# Minibinder mutations against an Amycolatopsis thioesterase

The target is an Amycolatopsis thioesterase involved in non-ribosomal peptide synthesis.

Target sequence: MPGTSIARWTRPAQPRARLVCLPWAGGGAGPFREWRHLVPPDTELLAVRWPGRESRLDDPPPADLAAAVSGLADDLHALPDLPTVLFGHCSGGLLAFELVRELRRRGGELPGRLVVASCEAPGRLTGPRPIGDLRTELAGNGVTDPRILGDPDLLAVLAPPVLADLALSRSYAYESEPPLPVPVTVVATEEDLAATPARWTDWQRETTRPLRLAGVRARQLFPNGAWSELAGLVSEELPCPRR

Starting binder: MTTRLRVRVNGRDVELTPGTHLGRLIDELRLRPGEVAQLVIENDDDDELYIVIKLYPDGRYLVLRMDSSFLSPRNVSDIDSDPDDDAVDIELPR

The two are predicted to dock like this:
């Protein structure tokens, strides 16, 4: 069997909580493997693996954003009930947000919290946006290895899943729905919080619960930056052990 | 326990001998300059190792270990045209 759409980075014998992580455009489940020693030991750590990367090299991309969200909702429904936090990084935050909306529309169990990092409020994304030059798109995140950016042969092989993920996220056009009854935590760098506060504080419109904002003193929140500190912040949102 | 090795060279599936070290896998790939190999190694515990290899015209190999990030590899080094001298010491699961 090729790799699964859900990677399991921890398998505690008696889990008390589940953390489900959605990566940025082009990211895989692999970067979240580093979190297996950073989350509480009774946490079931799961990461989403989209088509075209890692063990899913041959899987076709989802037809559209709705299909991607619907498929992920199906995958989560197949899991045993457990108090759950959803985490999404960049475009993964957008998909995580729409996943919570899909779960609500289905009448299913909602996560106890949605955590997003470096993901602006979805209400600000009012229409589809074009995908720019691939090198510019990749260089803008500041974490893509220059040897990949500067090599057409590596890009030809490695870029297709990035382009597929971007096609999904850039097709997004926000449609208004009632605010979610799920608490939302928004994580961003301190610089981003200060420079563009409305991009983060507008998340309050998407939830009936008081918004949490968390700043990180770092240049970026990708795996080559404050990845461990991000894991710590996300872990703080997991439910406390029962007494 | 099942271990699978999947290898693609420029989008084409390639069959390789399981249980071989990476240096011998590079020889077996018979890459031409500009070709890129993607190697995915899986076991039953959902543990994966993802490696990308490119051969340059000057005979050097670039080996990217992508097990932490597709776009930000953790461990990258150049390899001479003699893969036995510069092979990444990764033992493949059987």
């Amino acid at each position: 069997m090729p790799g699964t759409s859900i990677a399991r980075w921890t398998r505690p014998a008696q889990p008390r909580a589940r953390l489900v992580c959605l990566p940025w455009a082009g990211g895989g489940a692999g970067p979240f493997r580093e979190w297996r020693h950073l989350v509480p030991p009774d946490t079931e750590l799961l990461a989403v693996r989209w088509p075209g990367r890692e063990s899913r090299l041959d899987d076709p991309p989802p037809a559209d954003l709705a299909a991607a969200v619907s498929g992920l909702a199906d995958d989560l429904h197949a899991l045993p009930d457990l108090p759950t936090v959803l985490f999404g990084h960049c475009s993964g935050g957008l998909l995580a947000f729409e996943l919570v909306r899909e779960l609500r529309r289905r009448g299913g169990e909602l996560p106890g919290r949605l955590v997003v990092a470096s993901c602006e409020a979805p209400g600000r994304l009012t229409g589809p946006r074009p995908i720019g030059d691939l090198r510019t798109e990749l260089a803008g995140n500041g974490v893509t290895d220059p040897r990949i950016l500067g090599d057409p042969d590596l890009l030809a092989v490695l870029a297709p899943p990035v382009l597929a993920d971007l096609a999904l996220s850039r097709s997004y056009a926000y449609e208004s729905e009632p605010p979610l009854p799920v608490p939302v935590t928004v994580v961003a760098t301190e610089e981003d919080l200060a420079a563009t506060p409305a991009r983060w504080t507008d998340w309050q419109r998407e939830t009936t619960r008081p918004l949490r904002l968390a700043g990180v003193r770092a240049r970026q929140l990708f795996p080559n930056g404050a990845w461990s500190e991000l894991a710590g912040l996300v872990s703080e949102e997991l439910p406390c052990p029962r007494r | 326990m099942t271990t699978r090795l999947r290898v693609r060279v420029n989008g084409r599936d390639v069959e390789l001998t399981p249980g071989t070290h990476l240096g011998r896998l590079i020889d077996e790939l018979r890459l031409r300059p500009g070709e890129v190999a993607q190697l995915v190694i899986e076991n039953d515990d959902d543990d994966e190792l993802y490696i990308v290899i490119k051969l340059y015209p000057d005979g050097r190999y670039l080996v990217l270990r992508m097990d932490s990030s597709f776009l930000s590899p953790r461990n990258v080094s150049d390899i001479d045209s003699d893969p036995d001298d510069d092979a990444v010491d990764i033992e493949l699961p059987r």

Every structure and binding effect described here is computed, not measured.

## The binder's central strands

Binder Leu62 only grazes target Leu154. Would the Leu62→Met mutant be expected to hurt the binder's grip?

Result: No, predicted binding holds steady, and the starting design remains the current lead. Methionine grazes the same residue, so its flexible chain seems to add little.

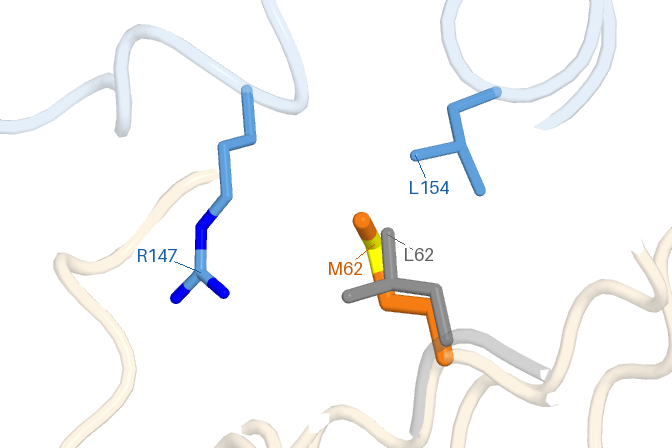
Leu62→Met near target Arg147 and Leu154, with the old side chain gray, the new one orange and target residues blue. These views use one predicted model apiece and draw its polar contacts as dashes; a bond that most other predictions lack is treated as absent in the text.

Binder Lys54 forms salt bridges with target Asp151 and Asp153, while Leu64 rests on target Ile148 and Phe70 on target Val162. Is the Lys54→Leu, Leu64→Phe, Phe70→Ile mutant predicted to strengthen or weaken binding?

Result: It is predicted to weaken it greatly. No reliable binding arrangement emerges. Removing the positive charge beside two aspartates is a plausible cause, but either hydrophobic swap could contribute.

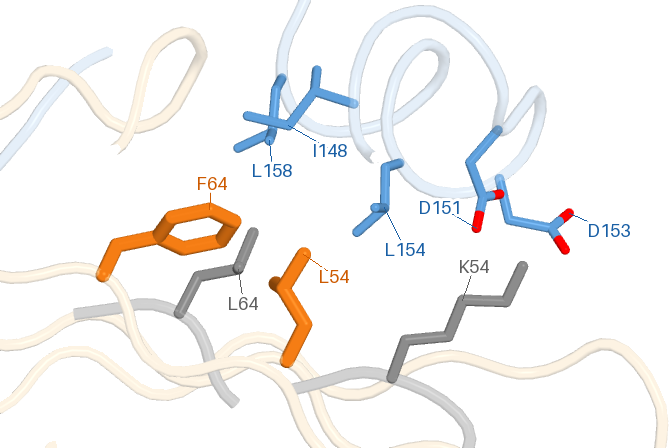
Lys54→Leu and Leu64→Phe, overlaid on the earlier pose, near target Ile148, Asp151, Asp153, Leu154 and Leu158.

Binder Val36 sits against target Asp153, Leu154 and Val157. Would the Val36→Ile mutant be expected to bind less well than the current lead?

Result: No, about as well in the prediction, so the lead stays. Isoleucine keeps all three partners, although binder Lys54 stops packing against Asp153. A slightly larger branched side chain apparently fits.

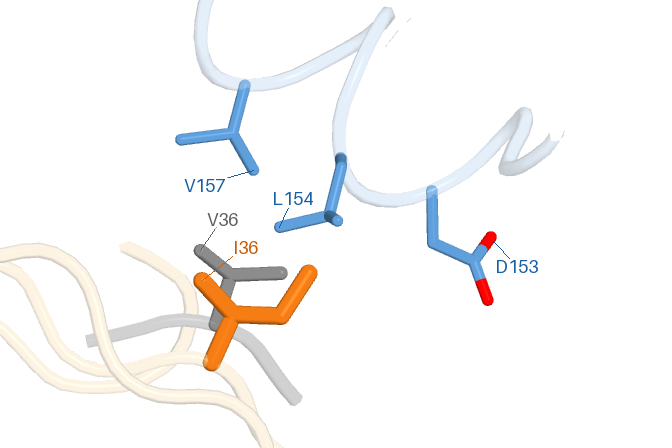
Val36→Ile beside target Asp153, Leu154 and Val157.

## Acidic side chains in strand and loop

Binder Glu48, in the third strand, pairs with target Arg49 and hydrogen-bonds to Ser55, but also lies near the target's negative Glu54. Would Glu48→His loosen the predicted grip?

Result: No, modelled binding holds steady, and the lead is unchanged. Histidine packs against Glu54, and binder Phe70 picks up target Arg53 and Pro161. Relief from charge repulsion may offset the lost polar bonds.

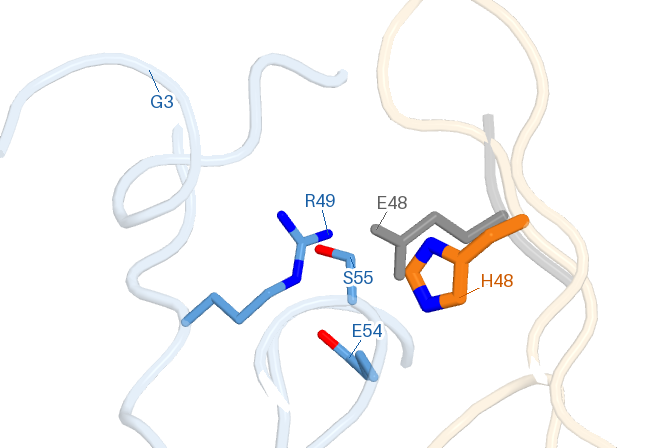
Glu48→His with target Gly3, Arg49, Glu54 and Ser55.

Binder Asp67, in a loop, just brushes target Gly30. Is the Asp67→Glu mutant predicted to strengthen or weaken binding?

Result: Neither; predicted binding stays about the same, and the lead stands. Glutamate keeps the charge and the faint contact, so the extra length probably matters little here.

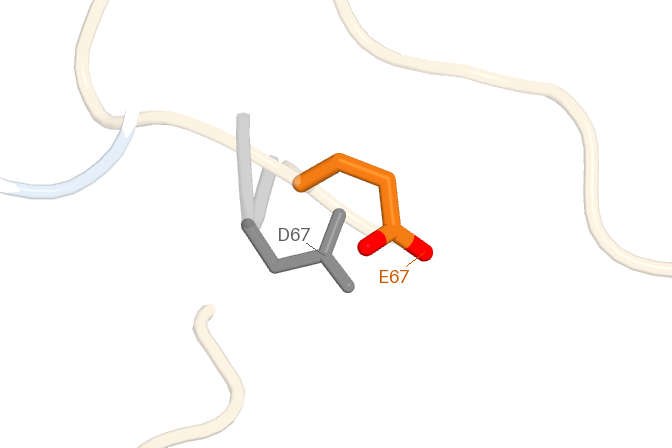
Asp67→Glu, with no target residue close enough to be drawn.

## The second strand and its neighbours

Binder Arg6 has no steady partner, Gly34 grazes target Asp153, and Lys54 bridges target Asp151 and Asp153. Would the Arg6→Gly, Gly34→Met, Lys54→Arg mutant be expected to bind less well than the current lead?

Result: Yes, less well by prediction. Arginine keeps both salt bridges and Met34 packs against Asp153, so the contacts do not explain the decline. Glycine might loosen the binder's first strand, but no mutation is tested alone.

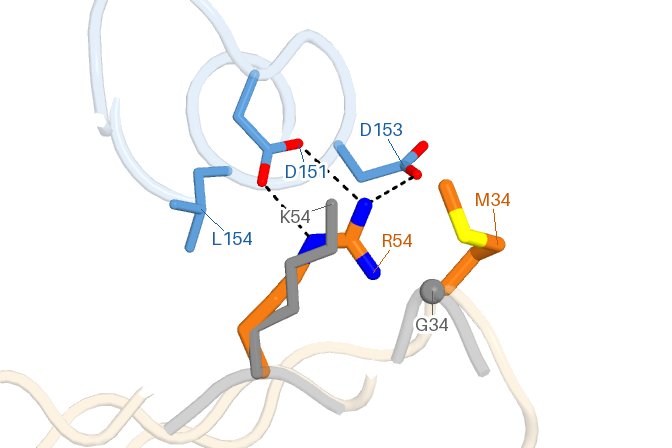
Lys54→Arg and Gly34→Met near target Asp151, Asp153 and Leu154.

Binder Val36 covers target Asp153, Leu154 and Val157, Gln38 lies against target Leu57 and Val157, and Asp46 pairs with target Arg11. Would the Val36→Asn, Gln38→Glu, Asp46→His mutant hurt the predicted grip?

Result: Yes, it severely weakens modelled binding. Asn36 makes only glancing contacts, Glu38 loses Leu57, and His46 trades the salt bridge for packing against target Thr4. Greater polarity against a hydrophobic patch probably costs something, though the mutations' shares cannot be separated.

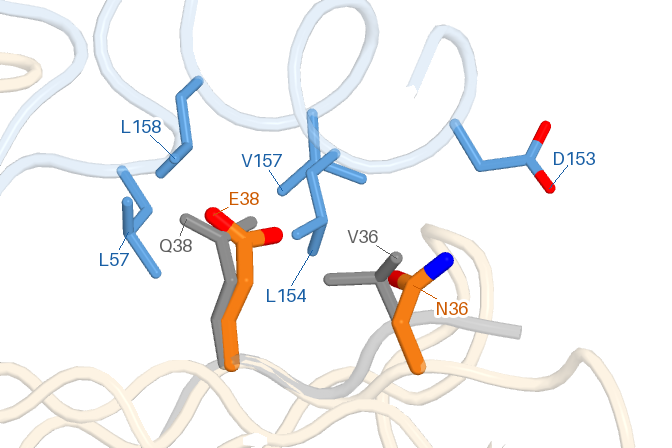
Val36→Asn and Gln38→Glu near target Leu57, Asp153, Leu154, Val157 and Leu158.

Binder Gln38 spans target Leu57 and Val157. Is Gln38→Asn, on its own, predicted to strengthen or weaken binding?

Result: It is predicted to weaken it. Asparagine loses Leu57 and scarcely reaches Val157. The amide is retained on a chain one carbon shorter, which suggests that reach matters.

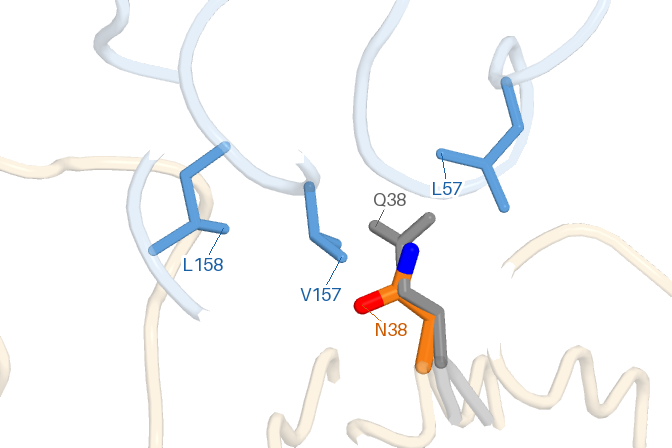
Gln38→Asn with target Leu57, Val157 and Leu158.

## The first strand and the loops

Binder Arg8 pairs with target Asp58, and Leu62 grazes target Leu154. Binder Leu71 rests on target Thr144 and shares a backbone hydrogen bond with Asp145. Would the Arg8→Glu, Leu62→Phe, Leu71→Arg mutant be expected to bind less well than the current lead?

Result: Yes, predicted binding falls. The binder shifts, Glu8 faces the like-charged Asp58, and Arg71 finds no steady partner. These changes may outweigh Phe62's closer packing against Leu154.

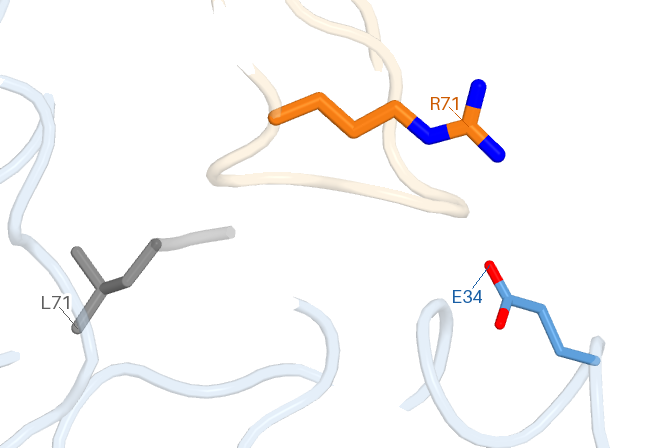
Leu71→Arg near target Glu34, with the old binder overlaid on the new pose.

In the current lead, binder Arg8 still forms its salt bridge with target Asp58. Would Arg8→His alone hurt the predicted grip?

Result: No, binding is expected to hold steady, and the lead remains. Histidine hydrogen-bonds to Asp58 and packs against target Leu57, so a full positive charge seems dispensable.

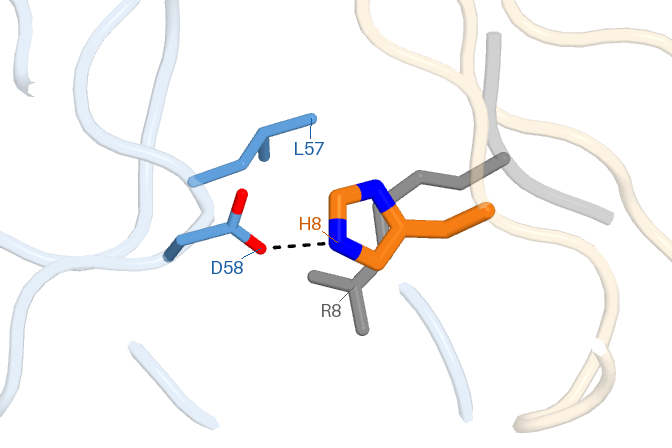
Arg8→His beside target Leu57 and Asp58.

Binder Arg8 bridges to target Asp58, Ser69 skims target Pro223, and Phe70 rests on target Val162. Is the Arg8→Lys, Ser69→Pro, Phe70→Tyr mutant predicted to strengthen or weaken binding?

Result: It is predicted to strengthen it, and becomes the current lead. Lys8 keeps the salt bridge and adds packing against target Leu57. Tyr70 retains Val162, packs against target Leu158 and hydrogen-bonds to its backbone. Pro69 makes only light contacts but may stiffen the loop. Any of the three could contribute.

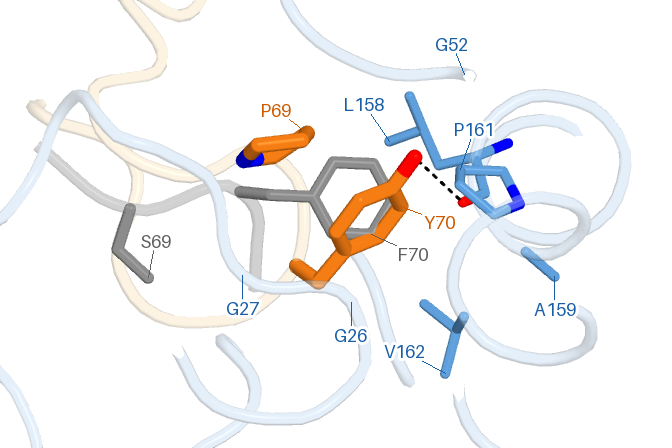
Phe70→Tyr and Ser69→Pro near target residues including Leu158, Pro161 and Val162.

Binder Asn10 grazes target Val157, Glu42 grazes target Ser55, and Asn75 has no steady partner. Would the Asn10→Tyr, Glu42→Asn, Asn75→Asp mutant be expected to bind less well than the current lead?

Result: Yes, less well in the model. Tyr10 gains packing against target Ala156 and Val157, but binder Lys8 loses target Leu57, and binder Asp45 loses a backbone hydrogen bond with target Arg11. The local gain may come at the expense of contacts elsewhere.

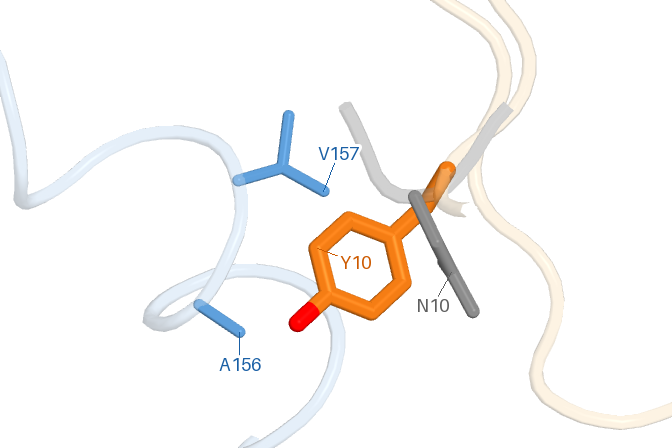
Asn10→Tyr beside target Ala156 and Val157.

Binder Ser72, in a loop, lightly contacts target Asn224. Would Ser72→Glu hurt the predicted grip?

Result: No, it improves predicted binding, and this mutant becomes the current lead. Glu72 has no steady target partner, but the binder shifts. Its Glu48 gains a backbone hydrogen bond with target Arg33, Tyr50 meets target Arg53, and Leu62 settles against target Leu154. The benefit seems indirect, and the contacts do not reveal why the binder moves.

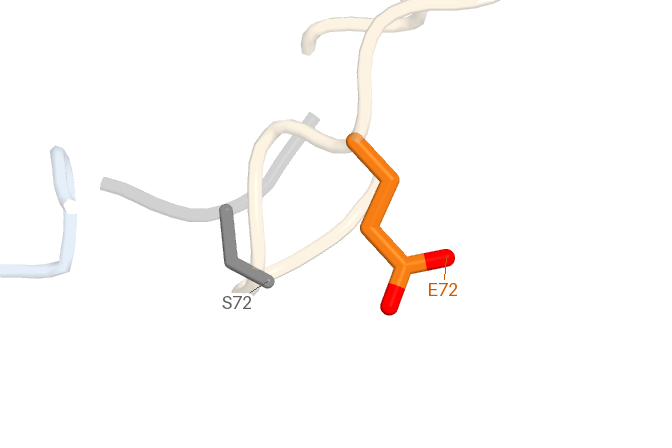
Ser72→Glu, with the old binder overlaid on the new pose and no target residue close enough to be drawn.

## Around target Arg33

Binder Glu48 now has a backbone hydrogen bond with target Arg33, alongside its bonds to Arg49 and Ser55. Is the Glu48→Pro mutant predicted to strengthen or weaken binding?

Result: It is predicted to weaken it. Proline keeps only the packing against Ser55, and binder Asp67 loses its salt bridge with Arg33. Histidine was tolerated in the earlier pose, so proline's rigid ring and missing backbone NH may matter more than the lost charge.

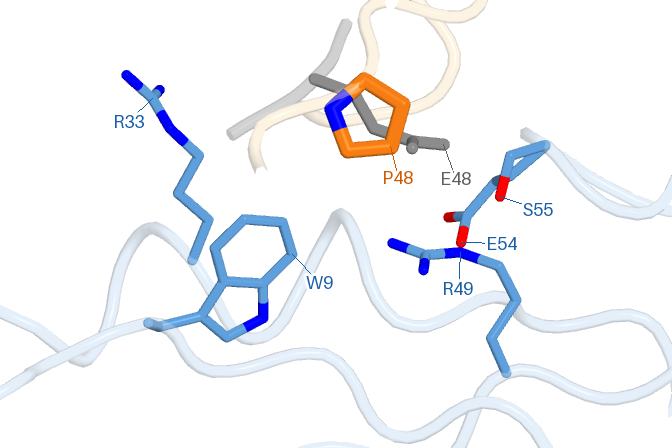
Glu48→Pro with target Trp9, Arg33, Arg49, Glu54 and Ser55.

In the current lead, binder Asp67 rests against target Gly30 and pairs with Arg33. Would the Asp67→Leu mutant be expected to bind less well?

Result: Yes, predicted binding declines. Leucine packs against target Pro31 but cannot form the salt bridge. The binder shifts, breaking the Glu48–Arg33 and Tyr50–Arg53 contacts. Together with the earlier tolerance of glutamate, this suggests that an acid suits the position.

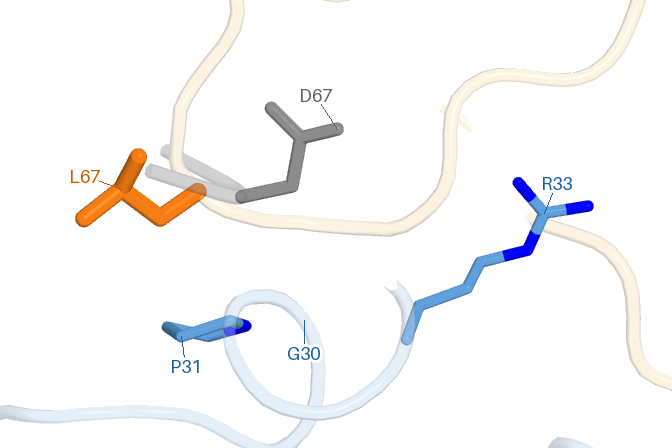
Asp67→Leu near target Gly30, Pro31 and Arg33.

## The interface as a whole

The best design carries Arg8→Lys, Ser69→Pro, Phe70→Tyr and Ser72→Glu. It is predicted to bind far better than the start, with a confidently modelled interface.

Final binder: MTTRLRVKVNGRDVELTPGTHLGRLIDELRLRPGEVAQLVIENDDDDELYIVIKLYPDGRYLVLRMDSPYLEPRNVSDIDSDPDDDAVDIELPR

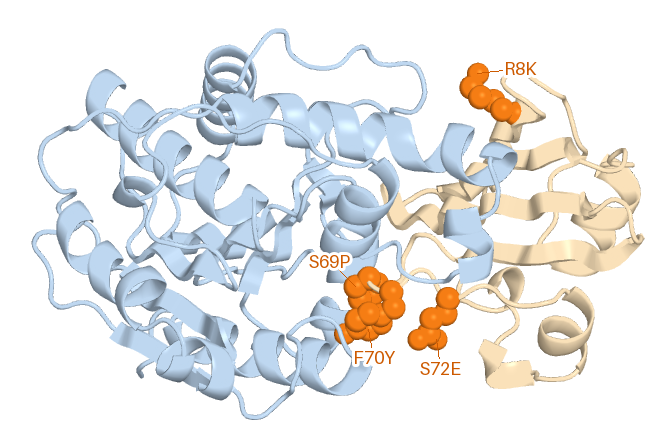
The final complex, with the target pale blue, the binder pale orange and side chains that differ from the start as orange spheres.

The predictions favor a branched hydrophobic residue at binder position 36 and glutamine's reach at 38, covering target Leu154, Val157 and Leu57. They also favor complementary partners for the target's charges: lysine at 54 for Asp151 and Asp153, a basic or hydrogen-bonding residue at 8 for Asp58, and an acid at 67 for Arg33.

In the favored loop, binder Pro69 rests on target Pro31 and Trp227, Tyr70 now hydrogen-bonds to the backbone of target Asn224, and Leu71 covers target Val143. Glutamate at 72 seems to help without a steady contact.

The predictions disfavor asparagine at 38, proline at 48 and leucine at 67. Less certainly, since these appear only in combined mutants, they argue against a polar residue at 36, an acid at 8 and losing the charge at 54.